# An antibody Fv against the sulfur reduction protein DsrE

The starting design was an Fv directed at DsrE from Lactobacillales.

Target sequence: MHKVVFHIDEPEKWPHTLSNITNLLDYGKVNQETYEIVVLVNGDAITGYLDETLRNSIEQFNEEGIGFHACNNSMNSHHVKATDLPENVEIVSAGVADLVSLQEQGFAYVKA

Starting Fv: VH: QVQLQESGPGLVKPSQTLSLTCSFSGFSVSLASIRAGWIRQPSGKGLEWLAYIYLLSYNYYNPSLKSRLTISKDTSKNQVSLKITSVTAADTAVYFCARVRRNILDYWGQGTLVTVSS VL: DIQMTQSTSSLSASVGDRVTITCRASQRIDELLAWYQQKPGKAVKLLIYYADVLESGVPSRFSGSGSGTDYTLTISSLQQEDFATYFCQQALDFPITFGQGTKLEIK

In silico complex, binder last:
Amino acid sequence: MHKVVFHIDEPEKWPHTLSNITNLLDYGKVNQETYEIVVLVNGDAITGYLDETLRNSIEQFNEEGIGFHACNNSMNSHHVKATDLPENVEIVSAGVADLVSLQEQGFAYVKA
Amino acid sequence: QVQLQESGPGLVKPSQTLSLTCSFSGFSVSLASIRAGWIRQPSGKGLEWLAYIYLLSYNYYNPSLKSRLTISKDTSKNQVSLKITSVTAADTAVYFCARVRRNILDYWGQGTLVTVSS
Amino acid sequence: DIQMTQSTSSLSASVGDRVTITCRASQRIDELLAWYQQKPGKAVKLLIYYADVLESGVPSRFSGSGSGTDYTLTISSLQQEDFATYFCQQALDFPITFGQGTKLEIK
């Protein structure tokens, strides 16, 4: 099983990152490979969690077992409350610390 | 609806490994996407967080015990497991499993008592 | 580590009373706080999350408030079934930590 964390810190990178996740899952199905996937979102990209189109995609990916994380520091700086997030998005205290922890646990880092 | 049930040995001798399982049922999503955790409570004392497991394998341990703890999922059995190595009397407690959402424990099992005694 | 303190370990009250239980964090936790109810022989129950959001199925007599480091759980009109131990828990960061608990007893 493979492990990967996608990092989004720029709002314009959301569509490409979600497309890459789809492509990775499709690759895994064809090659009989399993991926544990986390998406860590910080910086200005945090506002993507408020976008209705992205929220629908996030819900669908979460149902496929993909974890979405929101940096609390970025939420504070962009006035995003926990209640504003899609239901299945998890909050981490600091996005960069979450990226360190994921990589120390063997998640490959992929920058959008 | 959602049900969590702990299963454990009841009695364990010092220096042995304590093994616990938590069976999940009634969820509309796969256990692979569910975050789960273990909490314990010694008699007459407060709650102590032990471990969370994310998705398939990503996990967090209580730093005071982390060298002795192993948390895992078995999605084919809908089970989350916890092992605690080298137990002592200090590990005597009621052990709870729970579902985790945003580090909050929104569904808990009934708990299972484990006694460590020679 | 974020320490959670419930300074009152035991509180006596009568049915119908308004009861307030307090919880203090050792640092700001951005309202990422939960309250739990524990009764002997029963599963622990989530009451409040995000400091003030009532969990589905919890009676409206329960409410939460607070910000920064100081948080409260209020029961507006105490019922017989509310005699239990109440724990707060911070949800911001690892290690996850609980308050010591406040036991609510019949006066």
């Amino acid at each position: 099983m493979h492990k990967v964390v996608f990092h989004i810190d720029e709002p314009e990178k959301w569509p490409h990152t979600l497309s890459n996740i789809t492509n990775l899952l499709d690759y895994g199905k064809v090659n009989q490979e399993t991926y544990e996937i986390v998406v860590l979102v910080n910086g200005d990209a945090i506002t993507g969690y408020l976008d209705e189109t992205l929220r629908n995609s996030i819900e669908q990916f979460n149902e496929e077992g993909i974890g979405f994380h929101a940096c609390n520091n970025s939420m504070n700086s962009h006035h995003v409350k926990a209640t504003d997030l899609p239901e299945n998005v998890e909050i981490v205290s600091a996005g960069v610390a979450d990226l360190v922890s994921l990589q120390e646990q063997g998640f490959a880092y992929v920058k959008a | 609806q959602v049900q969590l049930q702990e299963s454990g040995p009841g009695l364990v001798k010092p220096s042995q490994t304590l093994s616990l399982t938590c069976s999940f049922s009634g969820f509309s999503v796969s256990l692979a996407s569910i975050r789960a955790g273990w909490i314990r409570q010694p008699s007459g004392k407060g709650l102590e967080w032990l471990a969370y497991i994310y998705l398939l394998s990503y996990n967090y341990y209580n730093p005071s015990l982390k060298s002795r703890l192993t948390i895992s999922k078995d999605t084919s059995k809908n089970q989350v497991s916890l092992k605690i190595t080298s137990v002592t009397a200090a590990d005597t407690a009621v052990y709870f499993c729970a579902r985790v959402r945003r580090n909050i424990l929104d569904y808990w099992g009934q708990g299972t008592l484990v006694t460590v005694s020679s | 580590d974020i320490q959670m303190t419930q300074s009152t370990s035991s509180l006596s009250a009568s049915v119908g009373d308004r009861v307030t239980i307090t919880c203090r964090a050792s640092q700001r936790i951005d309202e990422l706080l939960a309250w739990y109810q524990q009764k002997p022989g029963k599963a622990v129950k989530l009451l409040i999350y995000y400091a003030d959001v009532l969990e589905s199925g919890v009676p409206s007599r329960f409410s939460g408030s607070g910000s920064g480091t100081d948080y409260t759980l209020t029961i507006s009109s105490l019922q017989q079934e509310d005699f239990a131990t109440y724990f707060c828990q911070q949800a911001l960061d690892f290690p996850i930590t609980f308050g010591q608990g406040t036991k609510l007893e019949i006066k």

Antibody residues are marked HC (heavy chain) or LC (light chain), and unmarked residues belong to the target. Numbering is sequential along each chain.

CDR-H2 lay against Glu36, with HC Tyr58 among His69, Leu102, Gln105 and Phe107. HC Arg35 and HC Arg101 formed salt bridges with Glu90 and Glu87, while HC Arg102 hydrogen-bonded to the nearby backbone. The light chain met Asn72, Asn76, Ala82, Thr83, Ile91 and Ser93.

All structures and outcomes here were computed by a prediction model, not measured in an assay.

## 1. HC Ser33 to Arg, HC Asn59 to Thr

For this pair, the model expected binding to rise, and the mutant became the template, the base for further changes. HC Ser33 had only grazed the target, whereas arginine reached the Asn62 backbone and formed a salt bridge with Glu63. HC Thr59 kept the backbone hydrogen bond to Gln105 and added one from its hydroxyl. Either change could have been responsible.

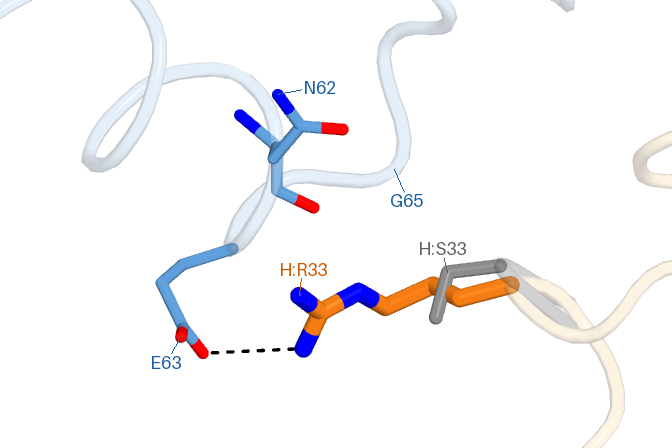
HC Ser33 to Arg, with the old side chain gray, the new one orange, and target Asn62, Glu63 and Gly65 blue. Dashes in these pictures mark polar contacts in a single prediction; a bond that most other predictions lack is treated as absent in the text.

## 2. HC Tyr60 to His

This change was classed as enhancing predicted affinity and joined the template. Histidine gave up the tyrosine's hydrogen bond to Asp98 and merely brushed Ser101, while HC Ser57 gained a bond to Lys3. The smaller ring may have let the loop settle, but the contacts offered no clear explanation.

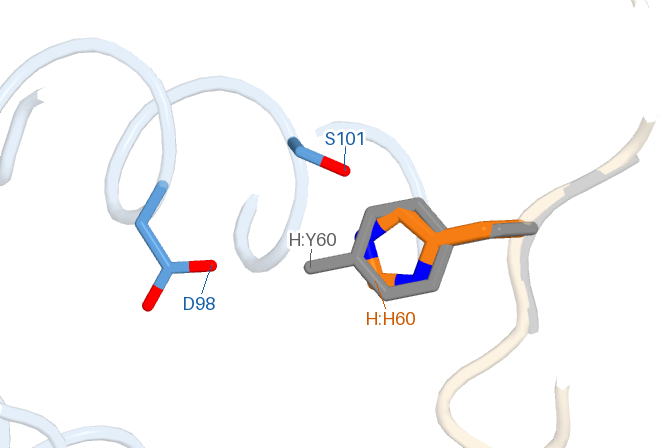
HC Tyr60 to His near Asp98 and Ser101.

## 3. HC Tyr58 to His, HC Thr59 to Tyr, HC Arg101 to Asn

Predicted binding under these changes was severely impaired. HC His58 still touched His69 and Leu102 but lacked the tyrosine's hydrogen bonds to Asp98 and Ser101. HC Tyr59 lost the bonds to Gln105, and HC Asn101 the salt bridge to Glu87, so the damage could not be assigned to one site.

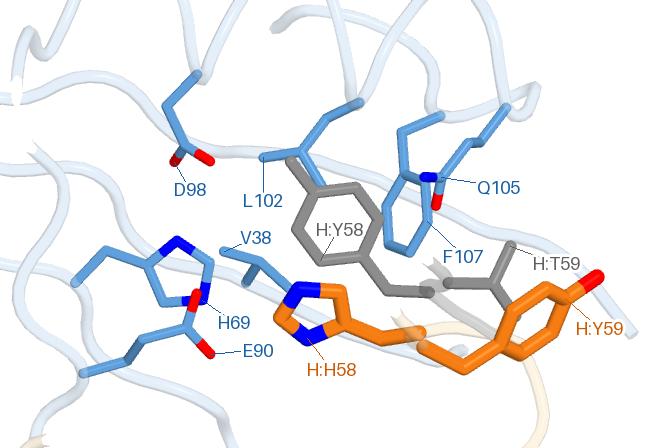
HC Tyr58 to His and HC Thr59 to Tyr, with His69, Asp98 and Gln105.

## 4. HC Ser57 to His, HC Arg102 to Met, LC Leu32 to Thr

Scoring this mutant suggested much poorer modelled binding. HC Arg102 had hydrogen-bonded to the backbone of Ala82, Pro86, Glu87 and Val89, and methionine's side chain had no donor to offer. HC His57 held Glu36 but lost Lys3, and LC Thr32 gave up already marginal contacts.

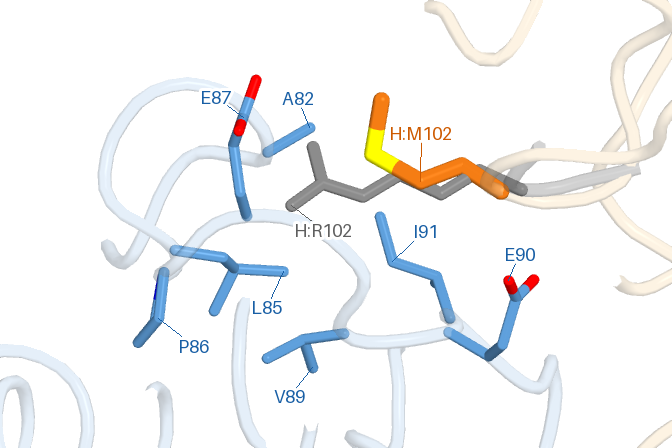
HC Arg102 to Met beside Ala82, Pro86, Glu87 and Val89.

## 5. HC Arg102 to Met

Made alone, this change weakened predicted binding relative to the template. Methionine kept the main-chain bond to Glu90 and leaned on that residue, which apparently could not replace a guanidinium group bonded to carbonyls. The drop was smaller than in mutant 4, suggesting that the accompanying changes there had added harm.

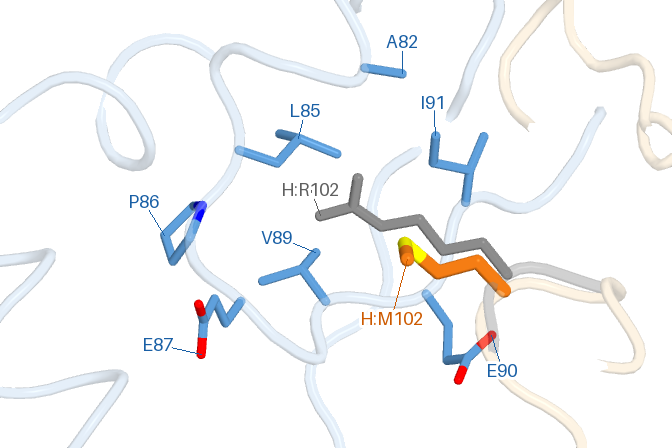
HC Arg102 to Met, with Leu85, Glu90 and Ile91.

## 6. HC Leu55 to Trp, HC Tyr58 to Asn, HC Asn103 to Ile

Benchmarked against the template, this mutant ranked far lower for predicted binding. HC Asn58 reached only Leu102 and Gln105, leaving most of the tyrosine's partners behind. HC Trp55 gained a hydrogen bond to His69, and HC position 103 stayed peripheral, so the missing ring seemed the likeliest cause.

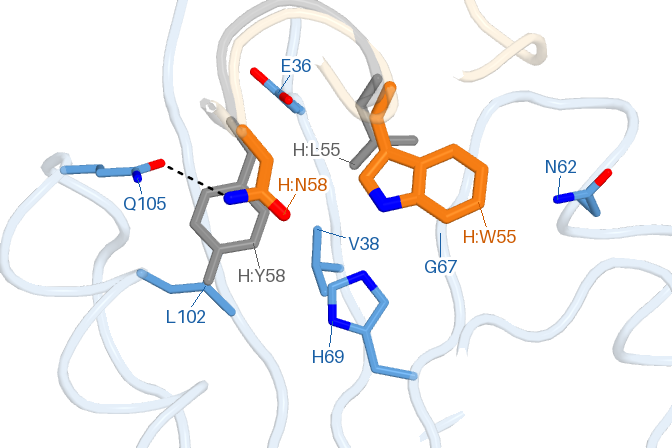
HC Tyr58 to Asn and HC Leu55 to Trp, with His69, Leu102 and Gln105.

## 7. HC Ser57 to Asp, HC Tyr58 to Arg, LC Asp30 to Ser

Here the model expected binding to fall sharply. HC Asp57 lost both Lys3 and Glu36, plausibly through repulsion by the glutamate. HC Arg58 engaged His69 and Phe107 but not Asp98, Ser101 or Leu102. LC Ser30 preserved the hydrogen bonds to Asn72 and Asn76.

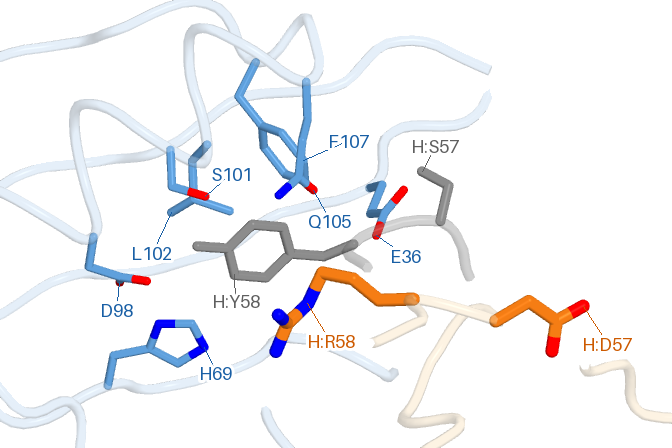
HC Tyr58 to Arg and HC Ser57 to Asp, with Glu36, His69 and Phe107.

## 8. HC Ser57 to Thr, HC Tyr58 to Gly, LC Asp93 to Ile

The prediction classed this mutant as strongly affinity-reducing. HC Gly58 made a backbone bond to Glu36 but had no side chain to fill the tyrosine's place. HC Thr57 held Glu36 without Lys3, and LC Ile93 rested against Ser93 without the aspartate's hydrogen bond.

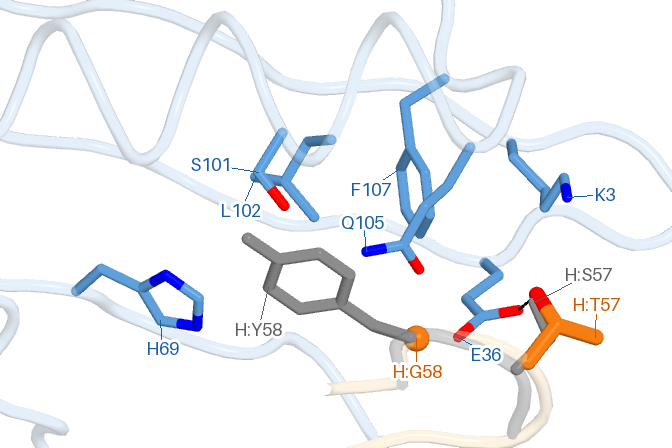
HC Tyr58 to Gly and HC Ser57 to Thr, with Lys3, Glu36 and Leu102.

## 9. HC Leu55 to Trp

Computed binding under this change was roughly preserved, and the template kept leucine. The indole stayed on Gly67, traded Glu36 for His69 and Glu90, and hydrogen-bonded to His69. This tolerance of bulk strengthened the suspicion that mutant 6 had suffered from losing HC Tyr58.

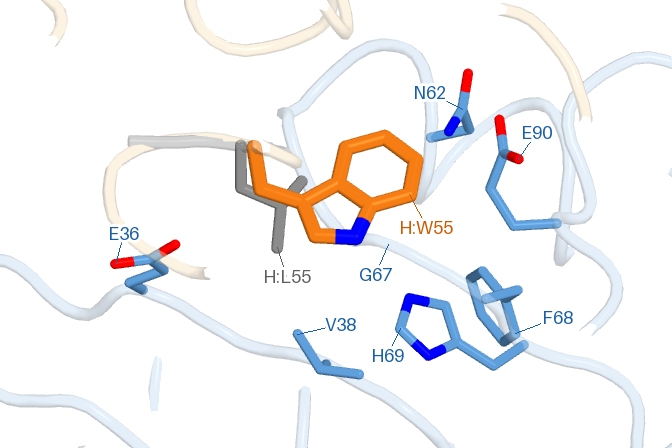
HC Leu55 to Trp among Glu36, Gly67, His69 and Glu90.

## 10. HC Leu55 to Lys, HC Tyr58 to Thr, HC Arg101 to Tyr

Scoring these changes pointed to much poorer predicted binding. HC Lys55 and HC Thr58 only skimmed surfaces that leucine and tyrosine had packed against. HC Tyr101 stayed on Glu87, but with a bond to its backbone in place of the salt bridge.

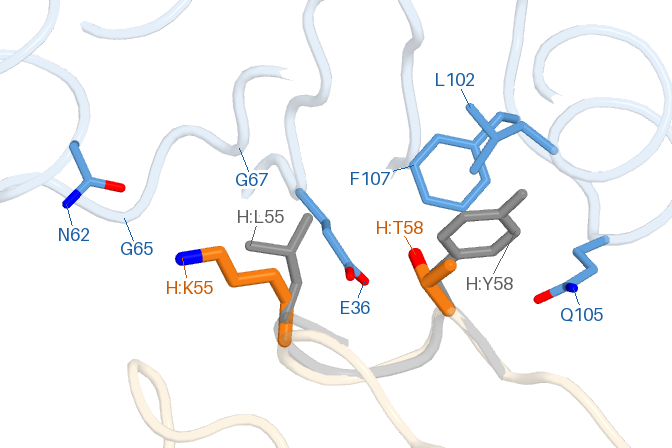
HC Tyr58 to Thr and HC Leu55 to Lys, with Glu36, Gly67 and Leu102.

## 11. HC Ile34 to Leu, HC Ser57 to Thr, LC Ile96 to Val

Predicted binding was essentially unchanged relative to the template, which was retained. Neither HC position 34 nor LC position 96 made lasting contact, before or after. HC Thr57 kept a hydroxyl and the bonds to Lys3 and Glu36, and its extra packing against Glu36 brought no evident gain.

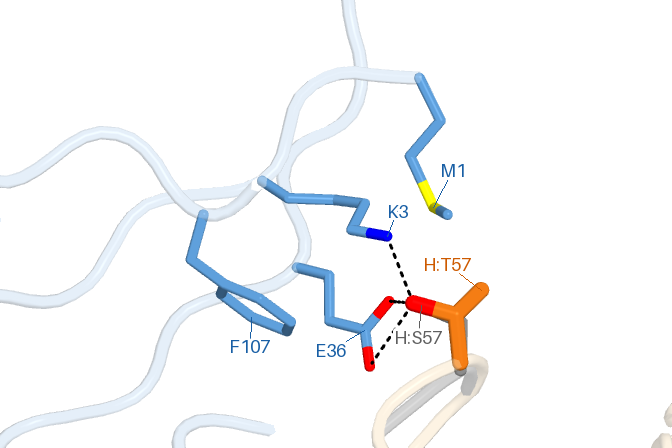
HC Ser57 to Thr beside Lys3 and Glu36.

## 12. HC Tyr58 to His, LC Leu92 to Ile

Set against the template, this pair ranked far lower for modelled binding. HC His58 lay against Leu102 and Phe107 but again missed Asp98 and Ser101, suggesting that tyrosine's length and hydroxyl mattered beyond its aromaticity. LC Ile92 loosened from Asn72 and Ser93 and may have shared the blame.

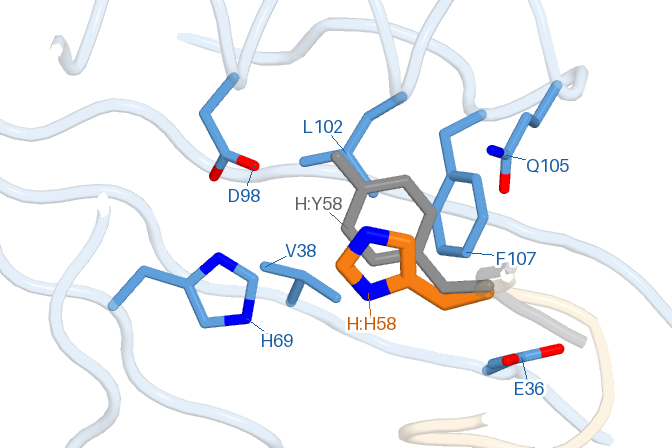
HC Tyr58 to His, with Asp98, Leu102 and Phe107.

## 13. HC Arg33 to Ser, LC Asp93 to Asn

For these changes, the model expected a large fall in binding. HC Ser33 no longer reached Asn62 or Glu63, whereas LC Asn93 kept its packing and hydrogen bond with Ser93. The contacts implicated the serine, though removing the light-chain charge could also have mattered.

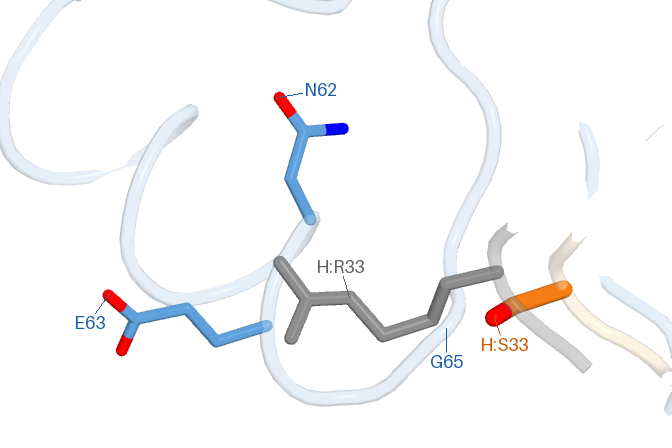
HC Arg33 to Ser near Asn62, Glu63 and Gly65.

## 14. HC Arg33 to Asn, HC Arg35 to Asn, HC Ser57 to Thr

This mutant was predicted to be affinity-enhancing and became the template. HC Asn33 hydrogen-bonded to the Glu63 backbone instead of to Asn62, and HC Asn35 replaced the Glu90 salt bridge with a hydrogen bond. Elsewhere, HC Tyr58 gained a bond to the Asp98 backbone and HC Arg101 one to Asn88. HC Thr57 again added packing on Glu36, as in the neutral mutant 11, so the compact amides were the likelier contributors, though neither was isolated.

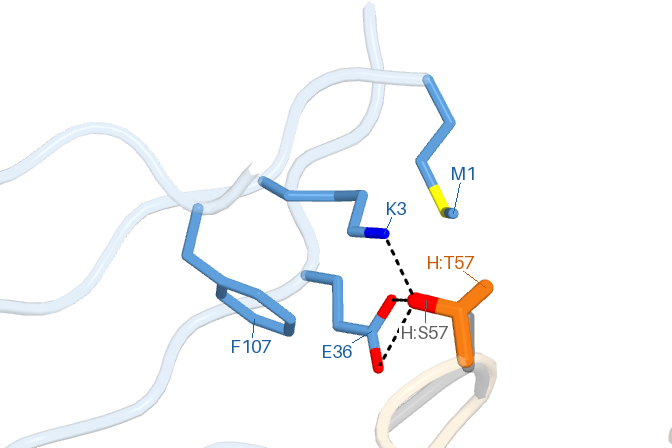
HC Ser57 to Thr, with Met1, Lys3, Glu36 and Phe107.

## 15. HC Tyr54 to His, HC Leu55 to Lys, LC Tyr50 to Met

Modelled binding under these changes was badly impaired. HC His54 loosened from Glu90, and LC Met50 kept Thr83 but lost Ala82. As in mutant 10, HC Lys55 gave up the packing on Glu36 and Gly67, perhaps because burying its charge was costly.

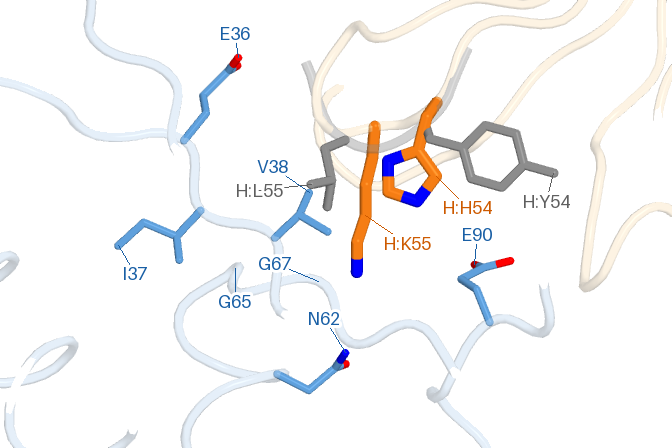
HC Leu55 to Lys and HC Tyr54 to His, with Glu36, Gly67 and Glu90.

## 16. HC Leu55 to Thr, HC Arg102 to Gly, LC Leu92 to Gly

Scoring this mutant indicated far poorer computed binding. HC Gly102 lost the arginine's hydrogen bonds and its packing against Leu85 and Ile91, while LC Gly92 withdrew from Asn72 and scarcely met Ser93. HC Thr55 bonded to Glu36 but left Gly67. The glycines may also have made their loops more flexible.

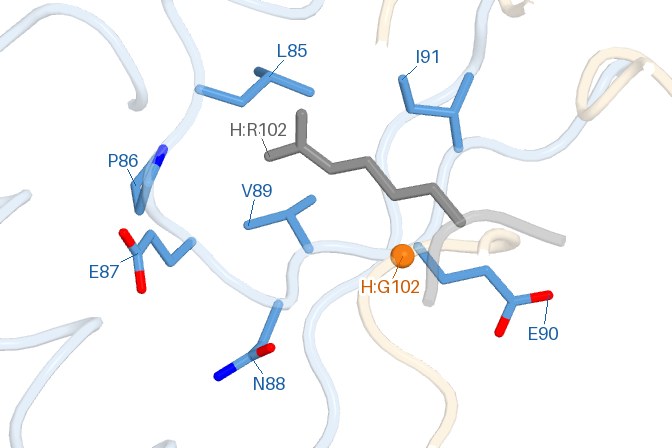
HC Arg102 to Gly along the stretch from Leu85 to Ile91.

## The final design and what the target favored

Mutant 14 was the best overall, with a confidently modelled interface and far better predicted binding than the start. It differed from the start by HC Asn33, HC Asn35, HC Thr57, HC Thr59 and HC His60.

Final Fv: VH: QVQLQESGPGLVKPSQTLSLTCSFSGFSVSLANINAGWIRQPSGKGLEWLAYIYLLTYTHYNPSLKSRLTISKDTSKNQVSLKITSVTAADTAVYFCARVRRNILDYWGQGTLVTVSS VL: DIQMTQSTSSLSASVGDRVTITCRASQRIDELLAWYQQKPGKAVKLLIYYADVLESGVPSRFSGSGSGTDYTLTISSLQQEDFATYFCQQALDFPITFGQGTKLEIK

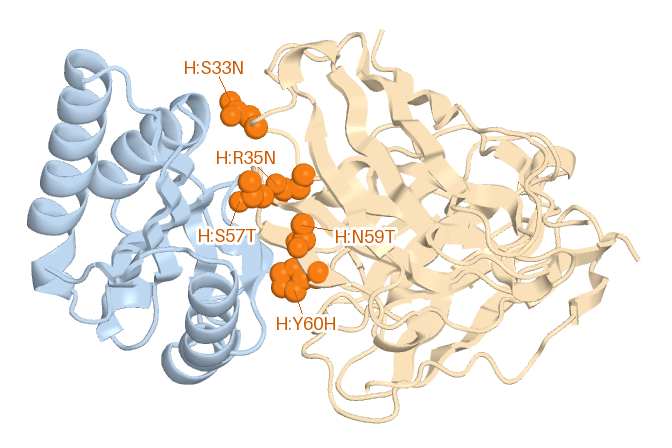
The final complex, with the target pale blue, the Fv pale orange and side chains differing from the start as orange spheres.

The predictions favored tyrosine at HC 58, packing among His69, Leu102 and Phe107 while bonding to Asp98 and Ser101, and arginine at HC 102, donating hydrogen bonds to the backbone between Ala82 and Val89. A single change supported the arginine. The tyrosine was never changed alone, but every mutant lacking it fared far worse.

Around these anchors, the model preferred a hydrophobic leucine or tryptophan at HC 55 and a small hydroxyl side chain at HC 57, facing Lys3 and Glu36. The best combination also had threonine at HC 59, histidine at HC 60, and neutral amides at HC 33 and HC 35, so Glu63 and Glu90 did not appear to need charged partners. The predictions argued against replacing either anchor and, less firmly because other changes came with them, against serine at HC 33, lysine at HC 55, aspartate at HC 57, and giving up HC Arg101 or LC Leu92.